Side-chain substitutions in a minibinder against a phosphotyrosine protein phosphatase

The target is a phosphotyrosine protein phosphatase I domain-containing protein from Acidobacteriota.

Target sequence: MRRKAPKKTKVLFVCIGNSCRSPMAEALARHLAADVIEASSAGTAALGMIAKLTAAALAERGVRIDGQYSKQLQAQDCAAADLIINMTGMPGKTLFDADQMKVEDWDVEDPYGSDLEVYQRIRDDIEERVGKLAKRLRQNHPAPREAE

Starting binder sequence: QGLSKIYGFAVFMKLYRDKGLRKEIKKKLKDENFDLKAFMEEVHKKYPPYLSKKEQKLLKKFIKLLAKNPKDYRDFLKKQ

In silico complex, binder last:
């Protein structure tokens, strides 16, 4: 085999409930950046379901959440991640062990209790951030080739 | 690893989703002198019967962490 697949960055998206912001980011990253991101998501205090408005806002962009579910953040999720995107609203250095984890904070509005218009705004915000992250990773993530 | 902070935060968020407690905290956060740590120590006394023993230990750890980062937690709650 003369070419290996590019190594993807394992990105763990974290919000509080894993019902809105982090499932959106996971879905958008899979849709826009599957070439460079291996996306997953979890919640610091998971609600156990993805909000219907999350799915509705994503569907307007042709983005599906098939196979996604709301889940509680576990130690193995953090250990497996190359990069944690923290959308909880608490500074990452307060919640995570910055000595052992690479954490980036995204100040994304919490849509809890809001209508579709707020979910659409958050989707657009997250889509822009995912696009910027993907661009950064593509510049730093060339496919390795076997030397022979 | 830093997950004890996350687990304690999760127990707090379970309580904060309680409608009455959330309303109380938001009302009190308007006071610049409100002591969130002292308030949560009082809450810990009131709510332990419906938390598991594991959850009670995690909440105690969260309350101790408030003293190390009181502004971060206060700012977080104002945004909720």
């Amino acid at each position: 085999m003369r070419r290996k697949a590019p190594k993807k960055t394992k990105v763990l998206f974290v919000c509080i409930g894993n019902s809105c912001r982090s499932p959106m980011a996971e879905a958008l990253a899979r849709h826009l950046a599957a070439d460079v991101i291996e996306a997953s998501s979890a919640g610091t205090a998971a609600l156990g379901m993805i909000a219907k408005l999350t799915a509705a806002a994503l569907a307007e962009r042709g983005v599906r959440i098939d196979g996604q579910y709301s889940k509680q953040l576990q130690a193995q999720d953090c250990a497996a991640a190359d990069l944690i995107i923290n959308m909880t609203g608490m500074p990452g250095k307060t919640l995570f062990d910055a000595d052992q984890m690479k954490v980036e904070d995204w100040d994304v509005e919490d849509p809890y209790g809001s209508d579709l218009e707020v979910y659409q705004r958050i989707r657009d915000d997250i889509e822009e951030r995912v696009g910027k992250l993907a661009k950064r990773l593509r510049q730093n993530h060339p496919a390795p080739r076997e030397a022979e | 690893q830093g997950l004890s902070k996350i687990y304690g935060f999760a127990v707090f968020m379970k309580l904060y989703r309680d409608k009455g407690l959330r309303k109380e905290i938001k009302k009190k956060l308007k006071d610049e002198n409100f002591d969130l740590k002292a308030f949560m120590e009082e809450v810990h006394k009131k709510y332990p019967p419906y938390l598991s023993k594991k959850e009670q230990k995690l909440l105690k750890k969260f309350i101790k962490l408030l003293a190390k980062n009181p502004k971060d937690y206060r700012d977080f709650l104002k945004k909720q």

All structures and binding effects here are computed predictions, not laboratory measurements.

What happens when the starting binder receives Tyr7→Asn and Asp72→Lys?

Prediction: The modelled interface deteriorates. Asp72 rests against target Pro91 and hydrogen-bonds to target Thr94, while Tyr7 only grazes the target. Neither replacement holds a lasting contact, and the salt bridge from binder Lys79 to target Asp107 disappears. The starting binder remains the working design, the best so far and the base for further substitutions.

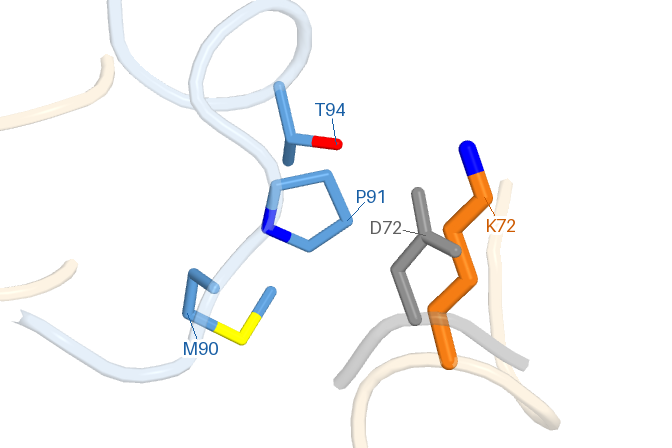
Asp72→Lys near target Met90, Pro91 and Thr94, with the old side chain gray, the new one orange and target residues blue. These views use one predicted model apiece and draw its polar contacts as dashes; the text follows the consensus of the predictions, so the two can differ.

How does the binder fare with Asp72→Val and Phe76→Thr?

Prediction: The pair is computed to be strongly unfavorable, and no reliable bound arrangement emerges. Valine cannot make Asp72's side-chain hydrogen bond, and threonine is much smaller than the Phe76 ring that lies against target Ile16, Gly89 and Met90. Either loss could matter, and neither substitution is kept.

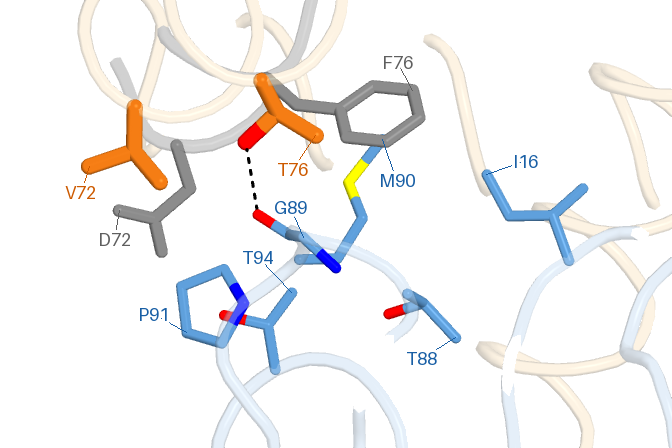
Phe76→Thr and Asp72→Val with target Ile16, Thr88, Gly89, Met90, Pro91 and Thr94.

What does Tyr73→Val do in the binder's fifth helix?

Prediction: This design is superior by the score. Tyrosine contacts target Met90 and Thr94, whereas valine contacts only Met90. A compact nonpolar group may fit more comfortably here, although the contacts alone do not explain the gain. Val73 enters the working design.

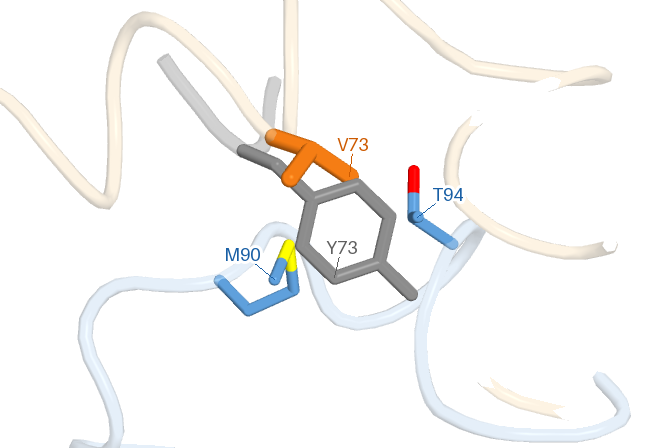
Tyr73→Val beside target Met90 and Thr94.

What follows from combining Phe62→Trp with Asp72→Glu?

Prediction: The modelled interface deteriorates sharply, so the pair is dropped. Tryptophan loses Phe62's faint contact with target Met90. Glutamate keeps the charge and the contact with target Pro91 but loses the hydrogen bond to Thr94, perhaps because it is longer. Binder Lys5 also loses its bond to the backbone of target Phe96, and binder Val73 leaves Met90. The two substitutions' effects cannot be separated.

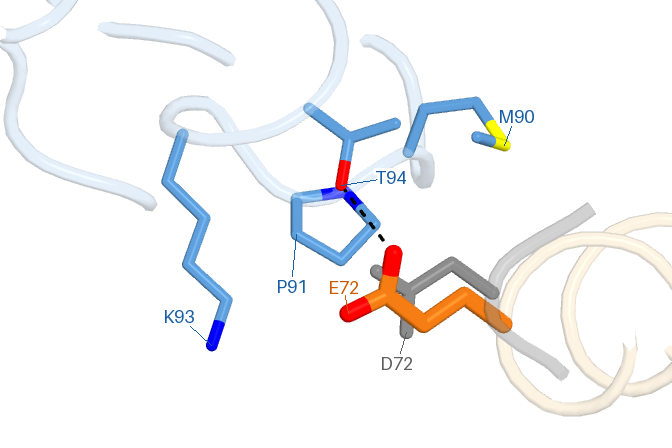
Asp72→Glu with target Met90, Pro91, Lys93 and Thr94.

How does the first helix respond to Ala10→Phe?

Prediction: The substitution is expected to reduce affinity and is set aside. Alanine only skims target Thr44, Ala45 and Gln72. Phenylalanine sits firmly against them, but neighboring binder Phe9 loses target Ile16. The rigid ring may gain its contacts at its neighbor's expense.

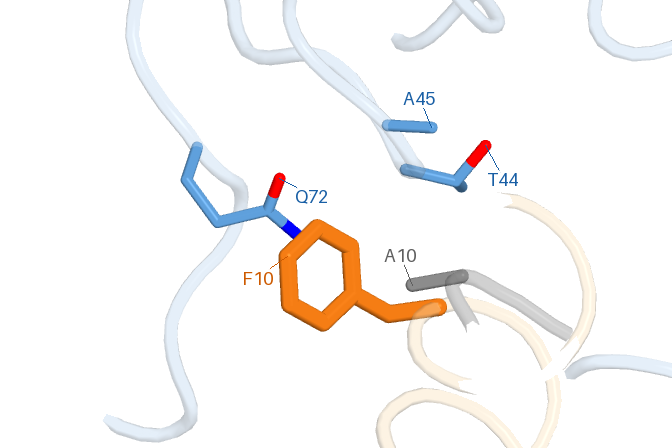
Ala10→Phe beside target Thr44, Ala45 and Gln72.

What is the effect of Leu3→Met together with Ala10→Arg?

Prediction: The modelled interface improves, and both join the working design. Flexible methionine keeps leucine's contacts with target Gln74 and Ala75 and adds Leu73 and Cys78. Arginine lies along target Thr44, Ala45 and Gln72 and hydrogen-bonds to the backbone of Thr44 and Leu73, a natural role for its donor-rich tip. Binder Lys5 also gains contact with target Leu95. Either substitution, or both, could be responsible.

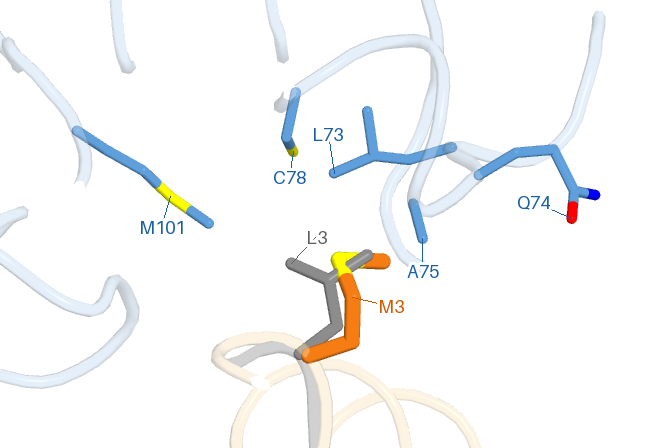
Leu3→Met with target Leu73, Gln74, Ala75, Cys78 and Met101.

What comes of Leu65→Met in the binder's fourth helix?

Prediction: The computed effect is about neutral. Both nonpolar side chains lean on target Thr94, suggesting that either serves here. Binder Met3 loses target Cys78 and binder Arg10 loses its packing against target Thr44, with little apparent cost. Leu65 stays.

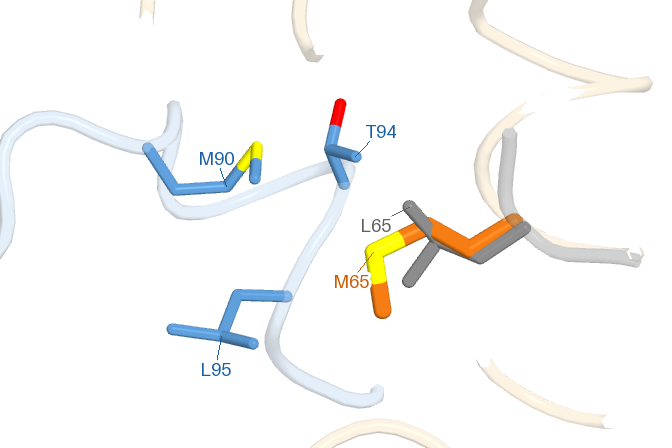
Leu65→Met near target Met90, Thr94 and Leu95.

How does the design fare with Lys5→Phe?

Prediction: It is far inferior by the score, and Lys5 is retained. Lysine hydrogen-bonds to the backbone of target Thr94 and Phe96 while resting on Leu95. Phenylalanine contacts target Met90, Thr94 and Leu95 but has no donor for those bonds. Binder Phe9 also loses target Ile16 and Leu95, and binder Met3 loses target Cys78. Nonpolar contact seems a poor exchange for backbone bonding here.

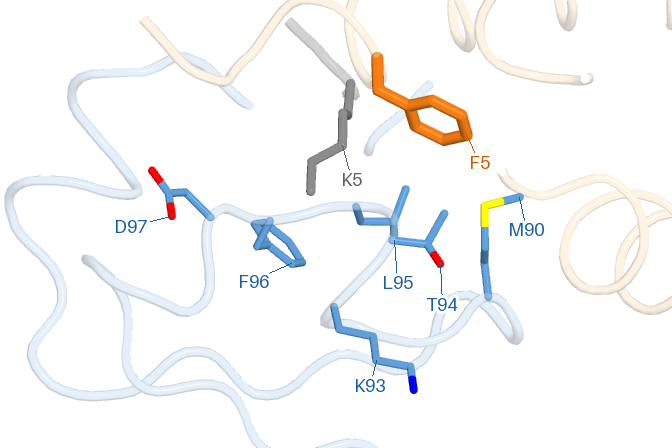
Lys5→Phe with target Met90, Lys93, Thr94, Leu95, Phe96 and Asp97.

What happens with Arg10→Tyr?

Prediction: The predicted effect is strongly negative, so arginine stays. Tyrosine still meets target Ala45 and Gln72, but the contact with Thr44 and the backbone hydrogen bonds to Thr44 and Leu73 vanish. A hydroxyl on a stiff ring apparently cannot stand in for arginine's flexible reach and multiple donors.

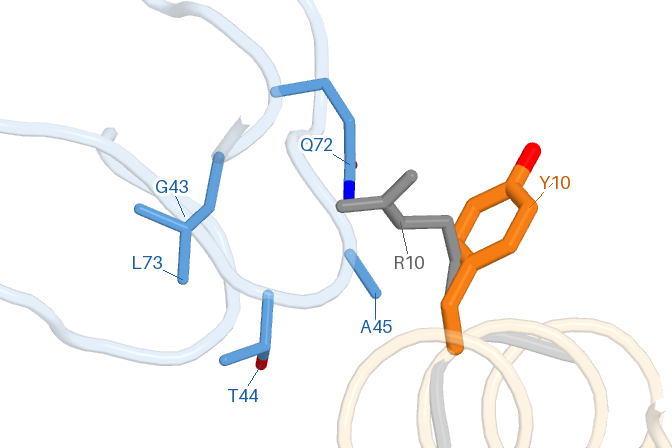
Arg10→Tyr with target Gly43, Thr44, Ala45, Gln72 and Leu73.

What results from Tyr7→Asn paired with Val73→Ala?

Prediction: The combination is computed to be highly unfavorable, with no dependable placement on the target, and is discarded. In the working design, Tyr7 only brushes target Ala75 and Val73 only brushes target Met90, so these contacts hardly explain the outcome. The substitutions might disturb the binder's own structure.

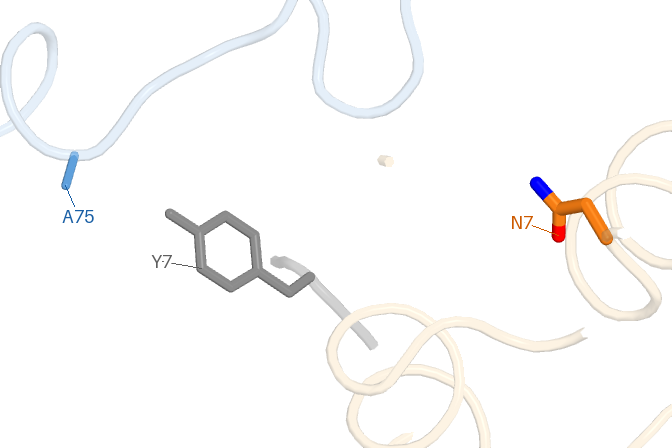
Tyr7→Asn near target Ala75, with the variant overlaid on the earlier design's pose.

How do Met3→Ala and Asp72→Ser affect the complex?

Prediction: The design is far inferior by the score, and its bound position is uncertain. Alanine is too short to match methionine's reach across target Leu73, Gln74, Ala75 and Cys78. Serine lacks the charge and length of the aspartate that bonds to target Thr94. Both are plausible causes, and the working design stands.

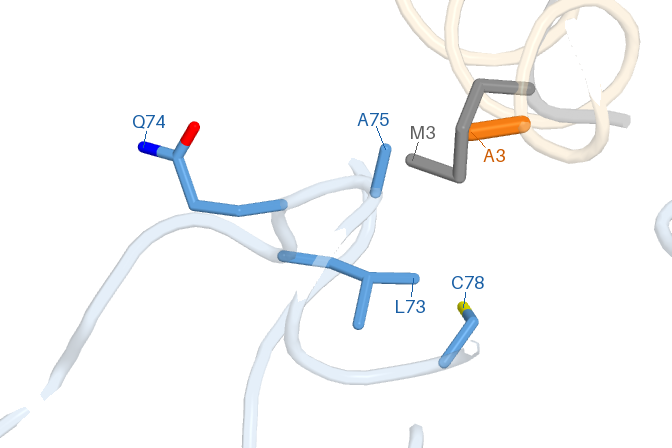
Met3→Ala with target Leu73, Gln74, Ala75 and Cys78.

What does Phe9→Ala do on its own?

Prediction: It is expected to reduce affinity greatly, and no convincing complex forms in the model. The Phe9 ring spans target Ile16, Thr44, Met90 and Leu95, a largely nonpolar patch that a methyl group cannot cover. This suggests that Phe9 is a central anchor, and it is kept.

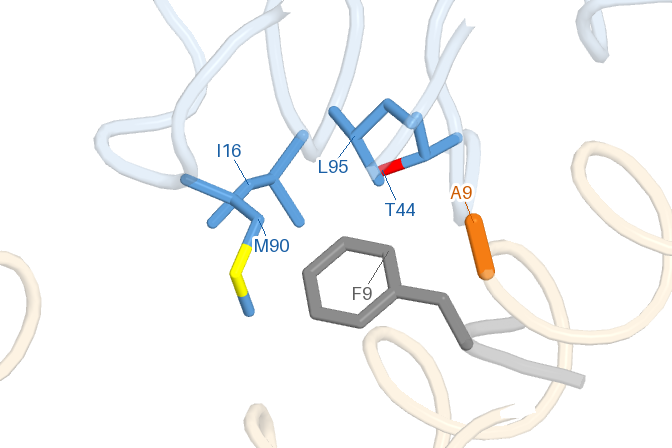
Phe9→Ala with target Ile16, Thr44, Met90 and Leu95.

How does Arg10→Leu compare with the working design?

Prediction: Its predicted effect is negative, and it is not adopted. Leucine contacts target Thr44 and Leu73 but cannot hydrogen-bond to them through its side chain. Nearby, binder Met3 trades target Leu73 and Gln74 for Met101, and binder Lys5 shifts a backbone bond from target Thr94 to Lys93. Together with the tyrosine result, this suggests that arginine's hydrogen bonds matter.

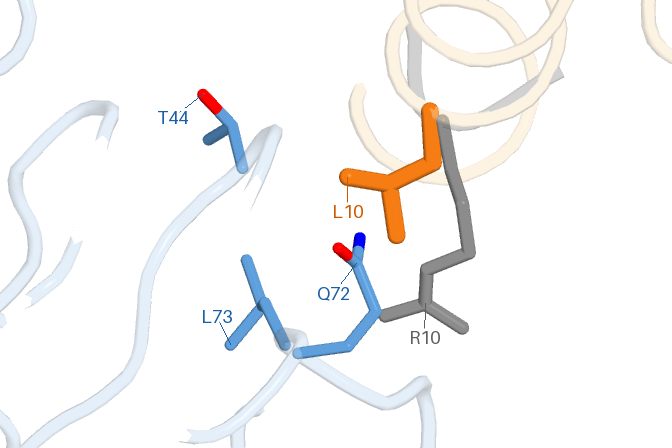
Arg10→Leu with target Thr44, Gln72 and Leu73, the earlier binder overlaid on the new pose.

What is the outcome of Gly8→Ala with Pro48→Ala?

Prediction: The pair is computed to be favorable and is carried into the working design. Neither position has a persistent target contact before or after, although binder Lys5 gains packing against target Thr94. Alanine generally suits a helix better than glycine or proline, so steadier binder helices are a possible explanation. Neither substitution can be credited alone.

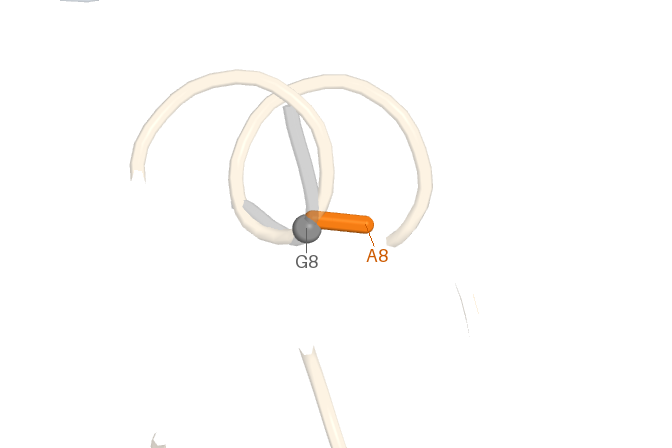
Gly8→Ala, with no target residue near enough to be drawn.

What does the added hydroxyl of Phe76→Tyr do?

Prediction: The modelled interface deteriorates markedly, and Phe76 stays. Both rings lie against target Ile16, Gly89 and Met90. Elsewhere, binder Asp72 gains a salt bridge to target Lys93, while binder Arg10 loses a hydrogen bond to target Gln72. These changes do not readily account for so large a drop, but the hydroxyl may be costly to bury without a partner.

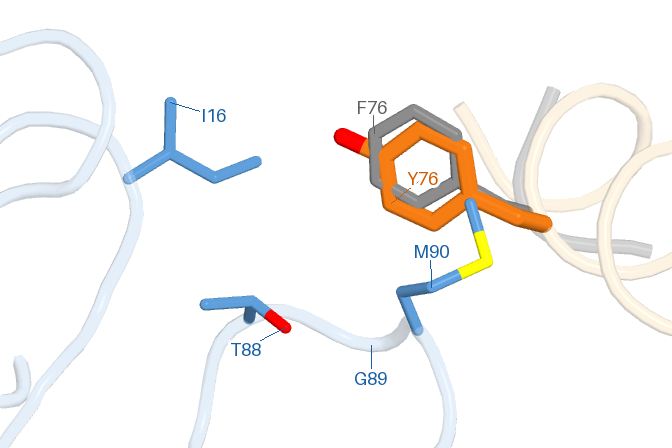
Phe76→Tyr with target Ile16, Thr88, Gly89 and Met90.

How does the binder respond to Met3→Gly and Phe76→Leu?

Prediction: The predicted effect is strongly negative, and neither is kept. Glycine gives up target Leu73 and Gln74 and only grazes Ala75, while leucine holds target Gly89 but loses Ile16 and Met90. Binder Ile6 and Met13 lose target Thr44 and Ala45, respectively. A new salt bridge from binder Lys5 to target Asp97 and a hydrogen bond from binder Tyr7 to target Gln74 apparently cannot offset the thinner packing.

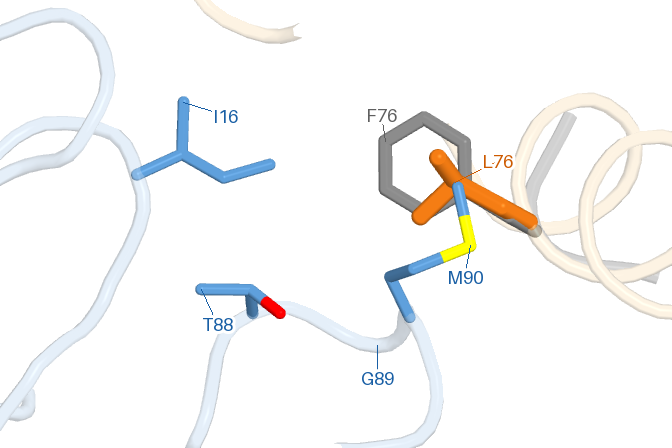
Phe76→Leu with target Ile16, Thr88, Gly89 and Met90.

What happens when Met3→Tyr accompanies Phe9→Leu?

Prediction: The design is inferior by the score and is not taken up. Tyrosine keeps target Ala75, reaches Cys78 and hydrogen-bonds to Asp99, but leaves Leu73 and Gln74. Leucine retains only target Leu95 from Phe9's patch, and binder Lys5 loses its backbone bonds to target Thr94 and Phe96. The smaller residue at position 9 is a plausible cause, consistent with Phe9→Ala, but tyrosine may contribute too.

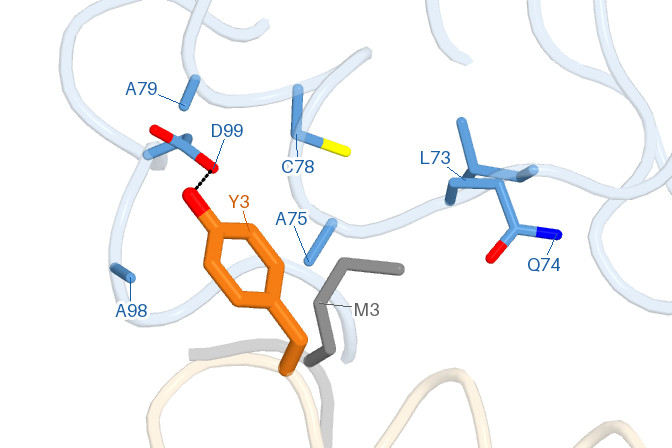
Met3→Tyr with target Leu73, Gln74, Ala75, Cys78, Ala79, Ala98 and Asp99.

The best design overall carries Leu3→Met, Gly8→Ala, Ala10→Arg, Pro48→Ala and Tyr73→Val. It is far superior to the starting binder by the score, and its interface is predicted with confidence.

Final binder sequence: QGMSKIYAFRVFMKLYRDKGLRKEIKKKLKDENFDLKAFMEEVHKKYAPYLSKKEQKLLKKFIKLLAKNPKDVRDFLKKQ

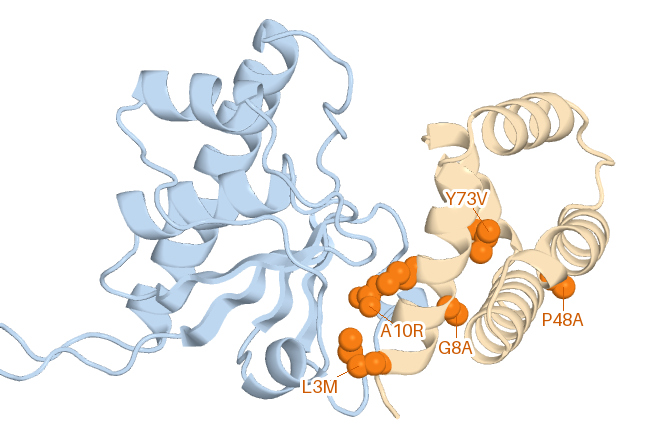
The final complex, with the target pale blue, the binder pale orange and side chains that differ from the start as orange spheres.

For this target, the predictions favor nonpolar packing supported by hydrogen bonds to its backbone, mainly from the binder's first and fifth helices. Phenylalanines at binder positions 9 and 76 cover the patch around target Ile16 and Met90. Arg10 bonds to the backbone of target Thr44 and Leu73, and Lys5 to that of Thr94 and Phe96, so both positions appear to need long, flexible donors.

The predictions also favor Met3 along target Leu73 to Ala75, compact Val73 beside target Met90, and Asp72 bonded to target Thr94, although positions 3 and 72 change only alongside other substitutions. Position 65 accepts leucine or methionine, and the alanine pair at 8 and 48 seems to help indirectly. Binder Ile6, Met13, Arg17, Asn69 and Lys79 add packing and polar contacts, but alternatives there are untested.

The modelled outcomes argue against shrinking either phenylalanine anchor, adding a hydroxyl at position 76, or replacing Lys5 or Arg10 with aromatic or purely nonpolar side chains. An extra contact is a doubtful gain when it comes at the cost of this packing or these backbone bonds.